Interviewer: How does a binder cover a greasy patch surrounded by charges?

Designer: That is the problem on ATP synthase subunit delta, where helices present nonpolar side chains among arginines, lysines and glutamates. A binder has to exclude water from the patch without burying unpaired charges. Every structure and outcome here is computed, with no binding measurements involved.

Interviewer: The target sequence is: MDFTIISQRYAKALFELALEMKILDRVNQDMLLVQSVTVENPEFKRLLASPIIPPGKKSQIIKGIFEKHLERLSFRFLQLVVKKEREAYLQNIAESFISMYKKFNNILPVKLTTAQPIDDEIRREMLILLKDATHKKIELEEKVEENLIGGFVLNLDDSQYDASLRKKISRLQKAFESNLYVKGF

The starting minibinder, which carries all the mutations, is: MRRRRLSRRERRRERIRRFFRLARRFFEILAEDVEEEADGENLEEAIQEEAEDVGEFVYDILF

Modelled complex:
């Protein structure tokens, strides 16, 4: 069974309920916290994946970690996930929710990897170009990998990609071609 | 938008309608997993269990 599809369904169900209850922004903050806890604590992720730990104990652990930090909907949803034996997918569920939230709010995540930090002028020019090309709010994540050969790498979320965007990214790639190259999806 | 104030009885009916709408939608989204997994003898039992769990969850959130 494809856990990506299951995770998307759980995230979609939560998303629609959070939207109806008008607490979508808060639930997104909650899913960001859930994501960060699962990413930063591999032992917690292994605990969730364990078939020998009873669901009641997993629920108690989730209560101890999350109850005082999450909106009631978010917390009860995590308990439902354990009851339905989907807790191993918890990180993927949170990531799917966050992705739905960004698409709903017209946010395009963009990852720029460079050999050296870019200055504010280049950052501003890139944000203007991307916003003009996509008509979306750009969420730019910058990473420096000093071993990068050929300048920079630009990664976009493929689910938001269309032919017009590809053409505009190609123009950006050509503008940097002399000493740089760009990889996209 | 100008709406007359809902009576106590009308507000209760609206909450009940909202519950059934949201529980049904939540169940419909998740039921696709159950139908794909329960390719076998336990399909009807799995669907009933899913409906009960979803109903309890949505009720607990709304009431």
């Amino acid at each position: 069974m494809d856990f990506t599809i299951i995770s998307q369904r759980y995230a979609k169900a939560l998303f629609e309920l959070a939207l109806e209850m008008k607490i979508l922004d808060r639930v997104n903050q909650d899913m960001l916290l859930v994501q960060s806890v699962t990413v930063e604590n591999p032992e917690f992720k292994r605990l969730l994946a364990s078939p020998i730990i009873p669901p009641g104990k997993k629920s108690q652990i989730i209560k101890g970690i999350f109850e005082k930090h999450l909106e009631r909907l978010s917390f009860r949803f995590l308990q439902l996930v354990v009851k339905k034996e989907r807790e191993a997918y918890l990180q993927n569920i949170a990531e799917s929710f966050i992705s739905m939230y960004k698409k709903f709010n017209n946010i395009l995540p963009v990852k720029l990897t460079t050999a050296q930090p870019i200055d504010d002028e280049i950052r501003r020019e890139m944000l203007i170009l991307l916003k003009d090309a996509t008509h979306k709010k750009i969420e730019l994540e910058e990473k420096v990998e000093e071993n990068l050969i050929g300048g920079f790498v630009l990664n976009l979320d493929d689910s938001q990609y269309d032919a017009s965007l590809r053409k505009k990214i190609s123009r950006l790639q050509k503008a940097f071609e002399s000493n740089l190259y760009v990889k996209g999806f | 938008m100008r709406r007359r104030r809902l009576s106590r009885r009308e507000r209760r009916r609206e909450r009940i309608r909202r519950f059934f709408r949201l529980a049904r939608r939540f169940f419909e989204i998740l039921a696709e997993d159950v139908e794909e997994e329960a390719d076998g003898e336990n399909l009807e039992e799995a669907i009933q269990e899913e409906a009960e769990d979803v109903g309890e969850f949505v009720y607990d959130i709304l009431f």

Leu22 rests against target Leu17 and Glu20, while Glu37 touches target Met1 and pairs with Arg86. Is binding impaired by L22N+E37V?

Designer: Yes, predicted binding is severely impaired, with no reliable pose. Losing either nonpolar packing or the salt bridge could be responsible. The starting design remains our reference, the best so far.

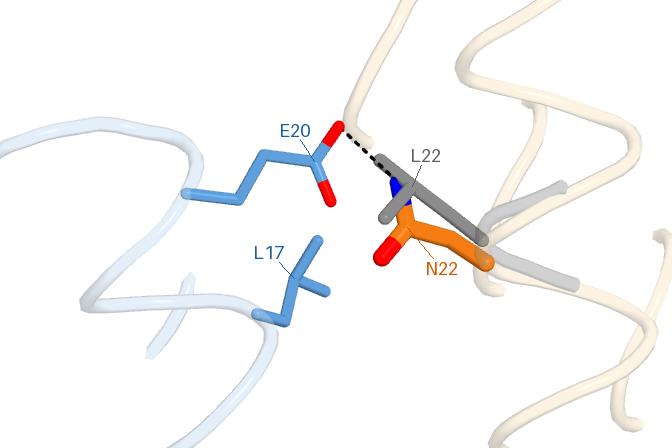
L22N beside target Leu17 and Glu20, with the old side chain gray, the new one orange and target residues blue. The close-ups each come from a single predicted structure, whose polar contacts are dashed; the text goes by what most predictions agree on, which may be fewer bonds.

Interviewer: Phe26 sits among target Ala13, Leu17, Phe77 and Leu80; Asp53 pairs with target Lys83 and Lys84. Does F26R+D53P improve complementarity?

Designer: No, modelled binding worsens greatly, and the placement is uncertain. Arginine probably brings charge into a nonpolar patch, while proline may disrupt the second helix.

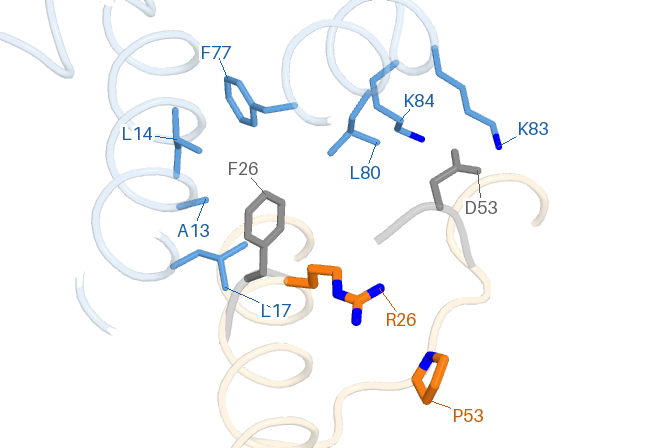
F26R+D53P superimposed on the reference pose, near target Ala13, Leu17, Phe77, Leu80, Lys83 and Lys84.

Interviewer: L22K+E37L replaces the leucine on target Leu17 and the glutamate paired with target Arg86. Does it favour or disfavour binding?

Designer: It strongly disfavours predicted binding. No dependable complex emerges; lysine may suit the leucine's site poorly, but a salt bridge is removed too.

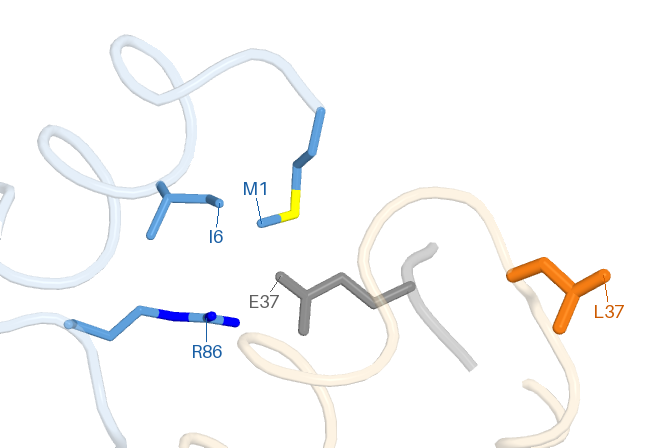
E37L overlaid on the reference pose, with target Met1, Ile6 and Arg86.

Interviewer: Ile29 contacts target Arg9, Lys12 and Ala13; Leu30 contacts target Arg9, Tyr10 and Ala13. Is I29E+L30S an improvement or a regression?

Designer: A large predicted regression, without a trustworthy pose. Polar replacements probably cover this surface badly, since even arginine and lysine have nonpolar stems.

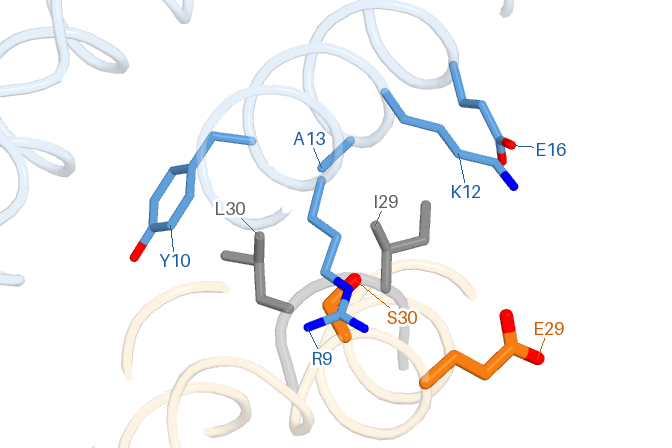
I29E+L30S placed on the reference pose, beside target Arg9, Tyr10, Lys12, Ala13 and Glu16.

Interviewer: Arg21 pairs with target Glu20; Asp33 touches target Ile6 and pairs with Arg9. Does R21K+D33P strengthen the binder's hold?

Designer: No, the computed hold is far weaker and the pose unresolved. Lysine keeps the charge, so I suspect proline, which lacks the backbone hydrogen a helix needs, though neither mutation appears alone.

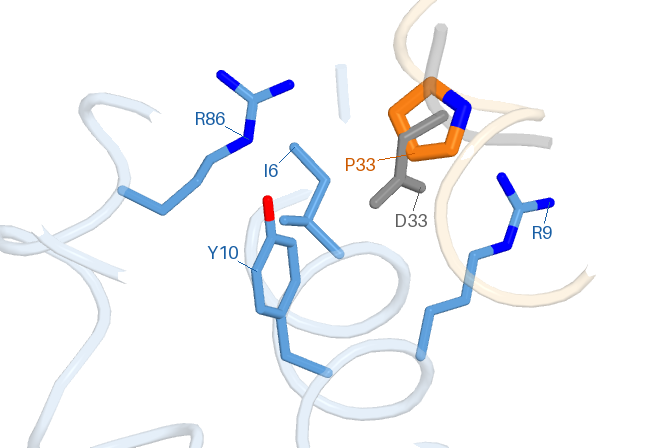
D33P near target Ile6, Arg9, Tyr10 and Arg86.

Interviewer: Arg18 also pairs with target Glu20, while Gly40, in a binder loop, has no lasting target contact. Weaker or stronger with R18L+G40E?

Designer: Neither, by prediction. Leu18 only grazes target Glu20 and Glu40 finds no steady partner, suggesting that this salt bridge is dispensable. The reference stays.

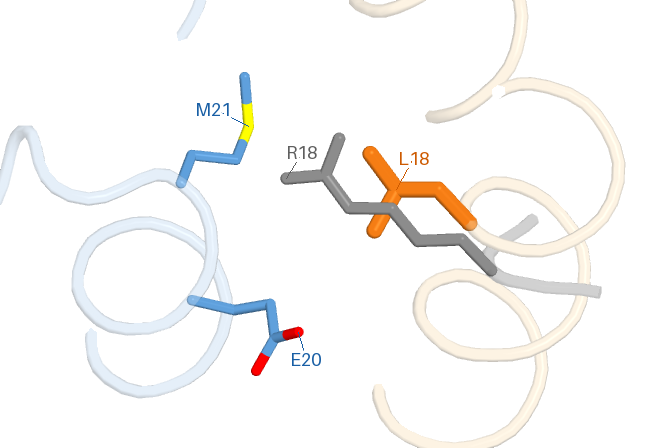
R18L beside target Glu20 and Met21.

Interviewer: Arg25 pairs with target Glu16 near the like-charged Lys12, and Ile29 lies on target Arg9, Lys12 and Ala13. Is binding impaired by R25K+I29L?

Designer: Yes, heavily in the model, with no reliable contacts to explain why. Both mutations are conservative, so side-chain shape may matter here.

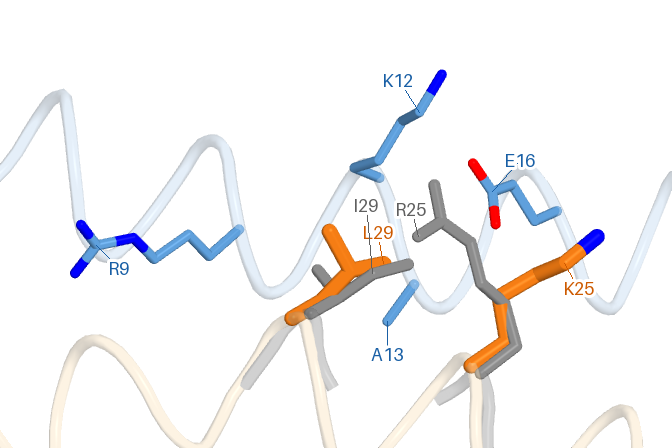
R25K+I29L with target Arg9, Lys12, Ala13 and Glu16.

Interviewer: R21K+I29Y changes the partner of target Glu20 and that isoleucine over target Ala13. Does complementarity improve?

Designer: No, expected binding worsens sharply, and no pose is convincing. Tyrosine may be too bulky, although a cost from Lys21 cannot be excluded.

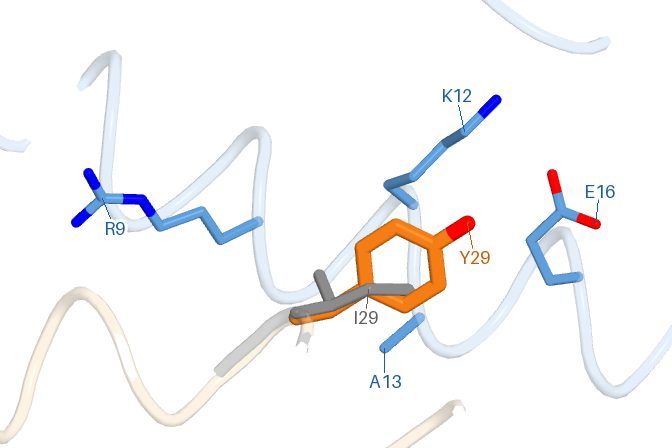
I29Y among target Arg9, Lys12, Ala13 and Glu16.

Interviewer: Arg21 and Leu22 both meet target Glu20, and the leucine also covers target Leu17. Comment on whether R21V+L22Q favours binding.

Designer: It greatly disfavours modelled binding, leaving the placement uncertain. Valine cannot form the salt bridge, and glutamine probably covers the target's leucine poorly.

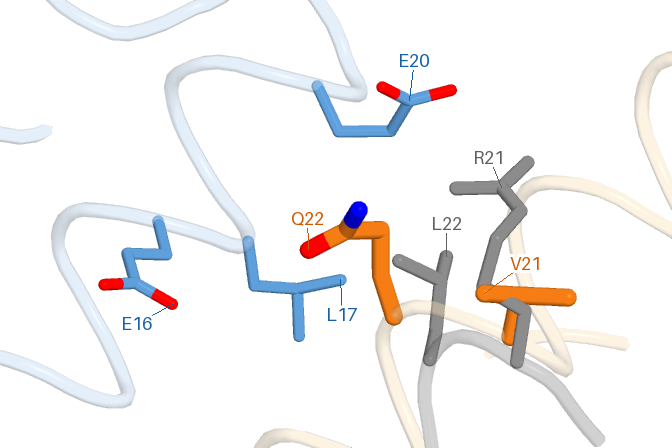
R21V+L22Q near target Glu16, Leu17 and Glu20.

Interviewer: Phe19 has no regular target contact, while Asp33 meets target Ile6 and Arg9. Is F19Y+D33I an improvement or a regression?

Designer: A predicted improvement, and it becomes the reference. Ile33 nestles against target Met1, Ile6, Arg9 and Tyr10, while Tyr19 stays unengaged. Ile29 gains contact with target Glu16, and Glu37 loses target Met1. Broader nonpolar packing plausibly outweighs the lost salt bridge, though Tyr19 could contribute indirectly.

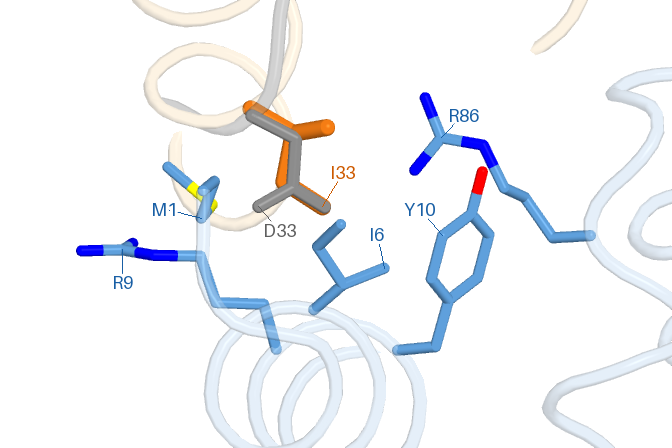
D33I with target Met1, Ile6, Arg9, Tyr10 and Arg86.

Interviewer: Leu30 and the new Ile33 both lean on target Arg9 and Tyr10. Does L30D+I33E strengthen the hold?

Designer: No, predicted binding gets much weaker, with no credible pose. Despite the nearby arginine, these carboxylates probably cost too much to strip of water.

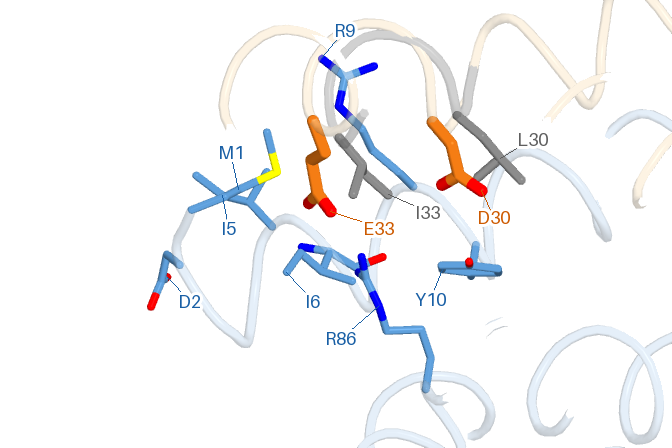
L30D+I33E superimposed on the reference pose, near target Met1, Ile6, Arg9, Tyr10 and Arg86.

Interviewer: R25Y+I33H replaces the arginine paired with target Glu16 and the isoleucine against target Ile6 and Tyr10. Weaker or stronger?

Designer: Far weaker, as computed, and the geometry is unreliable. The missing salt bridge, histidine's more polar ring, or both may be responsible.

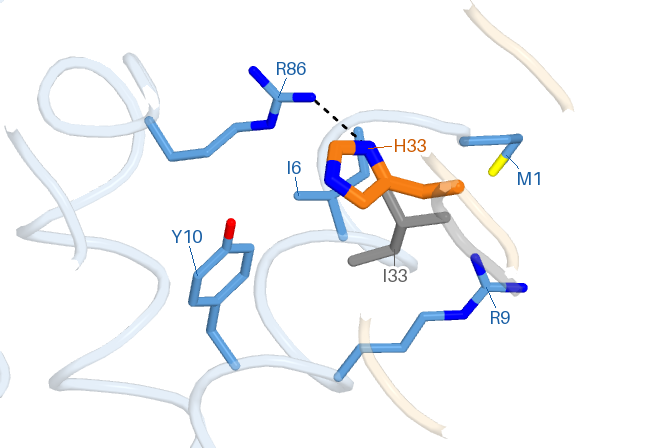
I33H beside target Met1, Ile6, Arg9, Tyr10 and Arg86.

Interviewer: Phe20 makes no consistent target contact, and Glu50, on the second helix, pairs with target Lys84. Is binding impaired by F20Y+E50T?

Designer: Not at all; predicted binding is enhanced, and both mutations join the reference. Thr50 hydrogen-bonds to target Lys84, Tyr20 finds no steady partner, and Leu30 loses target Ala13. A neutral partner apparently suffices for that lysine, but the contacts do not clearly explain the gain.

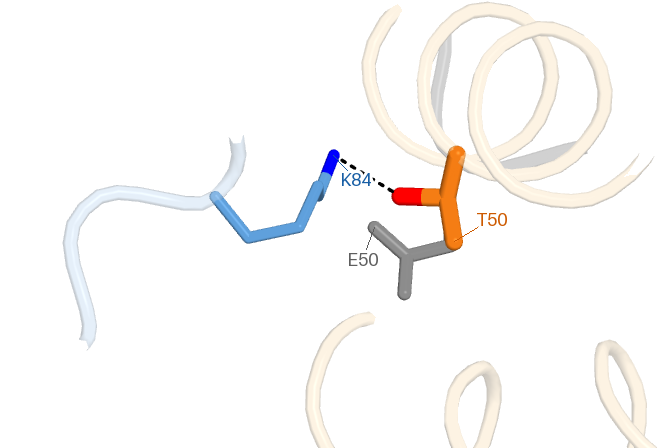
E50T beside target Lys84.

Interviewer: Leu22 covers target Leu17 and Glu20; Glu32 lies along target Arg9 and pairs with it. Does L22F+E32K improve complementarity?

Designer: No, modelled binding worsens. Phe22 keeps the leucine's contacts and adds target Met21, but Lys32 puts positive charge against target Arg9. Repulsion may outweigh any extra packing.

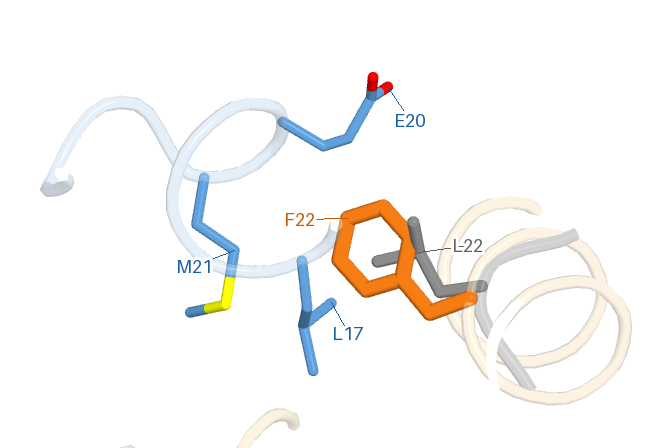
L22F with target Leu17, Glu20 and Met21.

Interviewer: Arg21 bridges to target Glu20, and Asp60 makes a backbone hydrogen bond with target Arg72. Does R21A+D60K favour or disfavour binding?

Designer: It strongly disfavours computed binding. Ala21 loses touch with the target, while Lys60 keeps the hydrogen bond but lies against target Arg76. A lost ion pair and added repulsion are likely causes, despite a new hydrogen bond from Arg18 to the backbone of target Glu20.

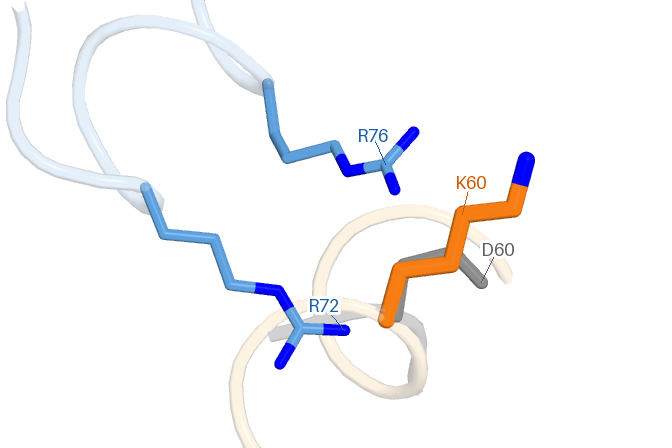
D60K near target Arg72 and Arg76.

Interviewer: Leu30 now rests on target Tyr10, and Glu56 pairs with target Lys83. Is L30E+E56K an improvement or a regression?

Designer: A major predicted regression. Glu30 still touches target Tyr10 and hydrogen-bonds to it, but Lys56 disengages. Ile29 loses target Lys12 and Glu16, and Glu32 loses its packing against target Arg9. The hydrogen bond probably cannot repay those losses and a partly buried charge.

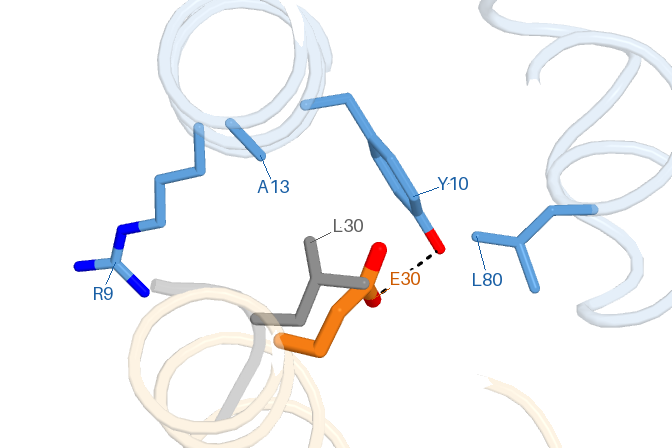
L30E among target Arg9, Tyr10, Ala13 and Leu80.

Interviewer: Ile47 and Val58, on the second helix, have no persistent target contacts. Does I47L+V58M strengthen the hold?

Designer: Yes, predicted binding strengthens, and both are kept. Met58 reaches target Leu17, Leu47 remains unengaged, and Ile29 loses target Glu16. Methionine's length may extend the nonpolar interface, though its effect is not separated from Leu47's.

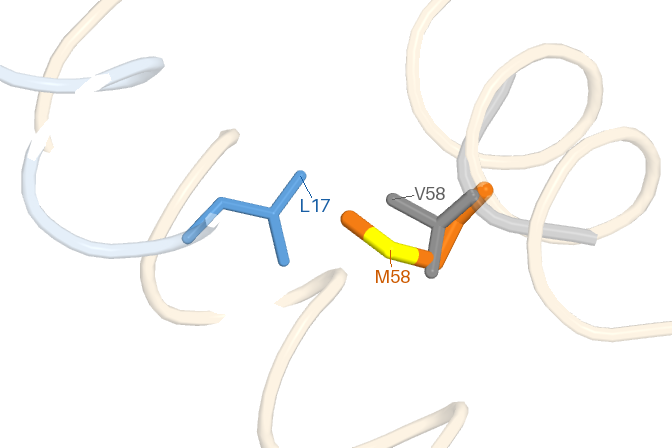
V58M beside target Leu17.

Interviewer: Which design is best overall?

Designer: The one carrying F19Y+F20Y+D33I+I47L+E50T+V58M. It is predicted to bind far better than the start, with a confidently modelled interface.

Its sequence is: MRRRRLSRRERRRERIRRYYRLARRFFEILAEIVEEEADGENLEEALQETAEDVGEFMYDILF

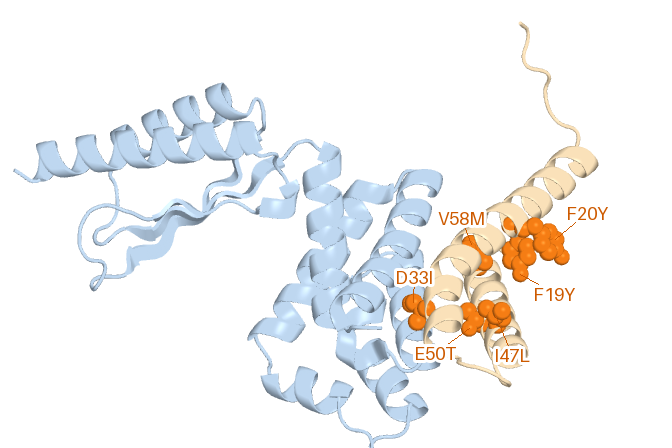
The final complex, with the target pale blue, the binder pale orange and side chains differing from the start as orange spheres.

Interviewer: What does this target want from a binder?

Designer: The predictions favour a nonpolar centre. Binder Phe26 and Phe57 cover target Leu17, Phe77 and Leu80, with Leu22, Met58 and Ile61 also gathering around that Leu17. Along the binder's first helix, Ile29, Leu30 and Ile33 supply aliphatic side chains for the surface around target Ile6, Arg9, Tyr10 and Ala13.

Around this, they favour complementary partners: Arg21 and Arg25 for target Glu20 and Glu16, acids at 32 and 36 for target Arg9, Glu37 for target Arg86, and acids at 53 and 56 facing target Lys83. A neutral hydrogen bond from Thr50 can serve target Lys84.

Because the mutations come in pairs, individual rules remain inferences. Still, the predictions argue against polar residues at the nonpolar positions, reshaping Ile29, proline within the helices, and lysines facing the target's positive rim.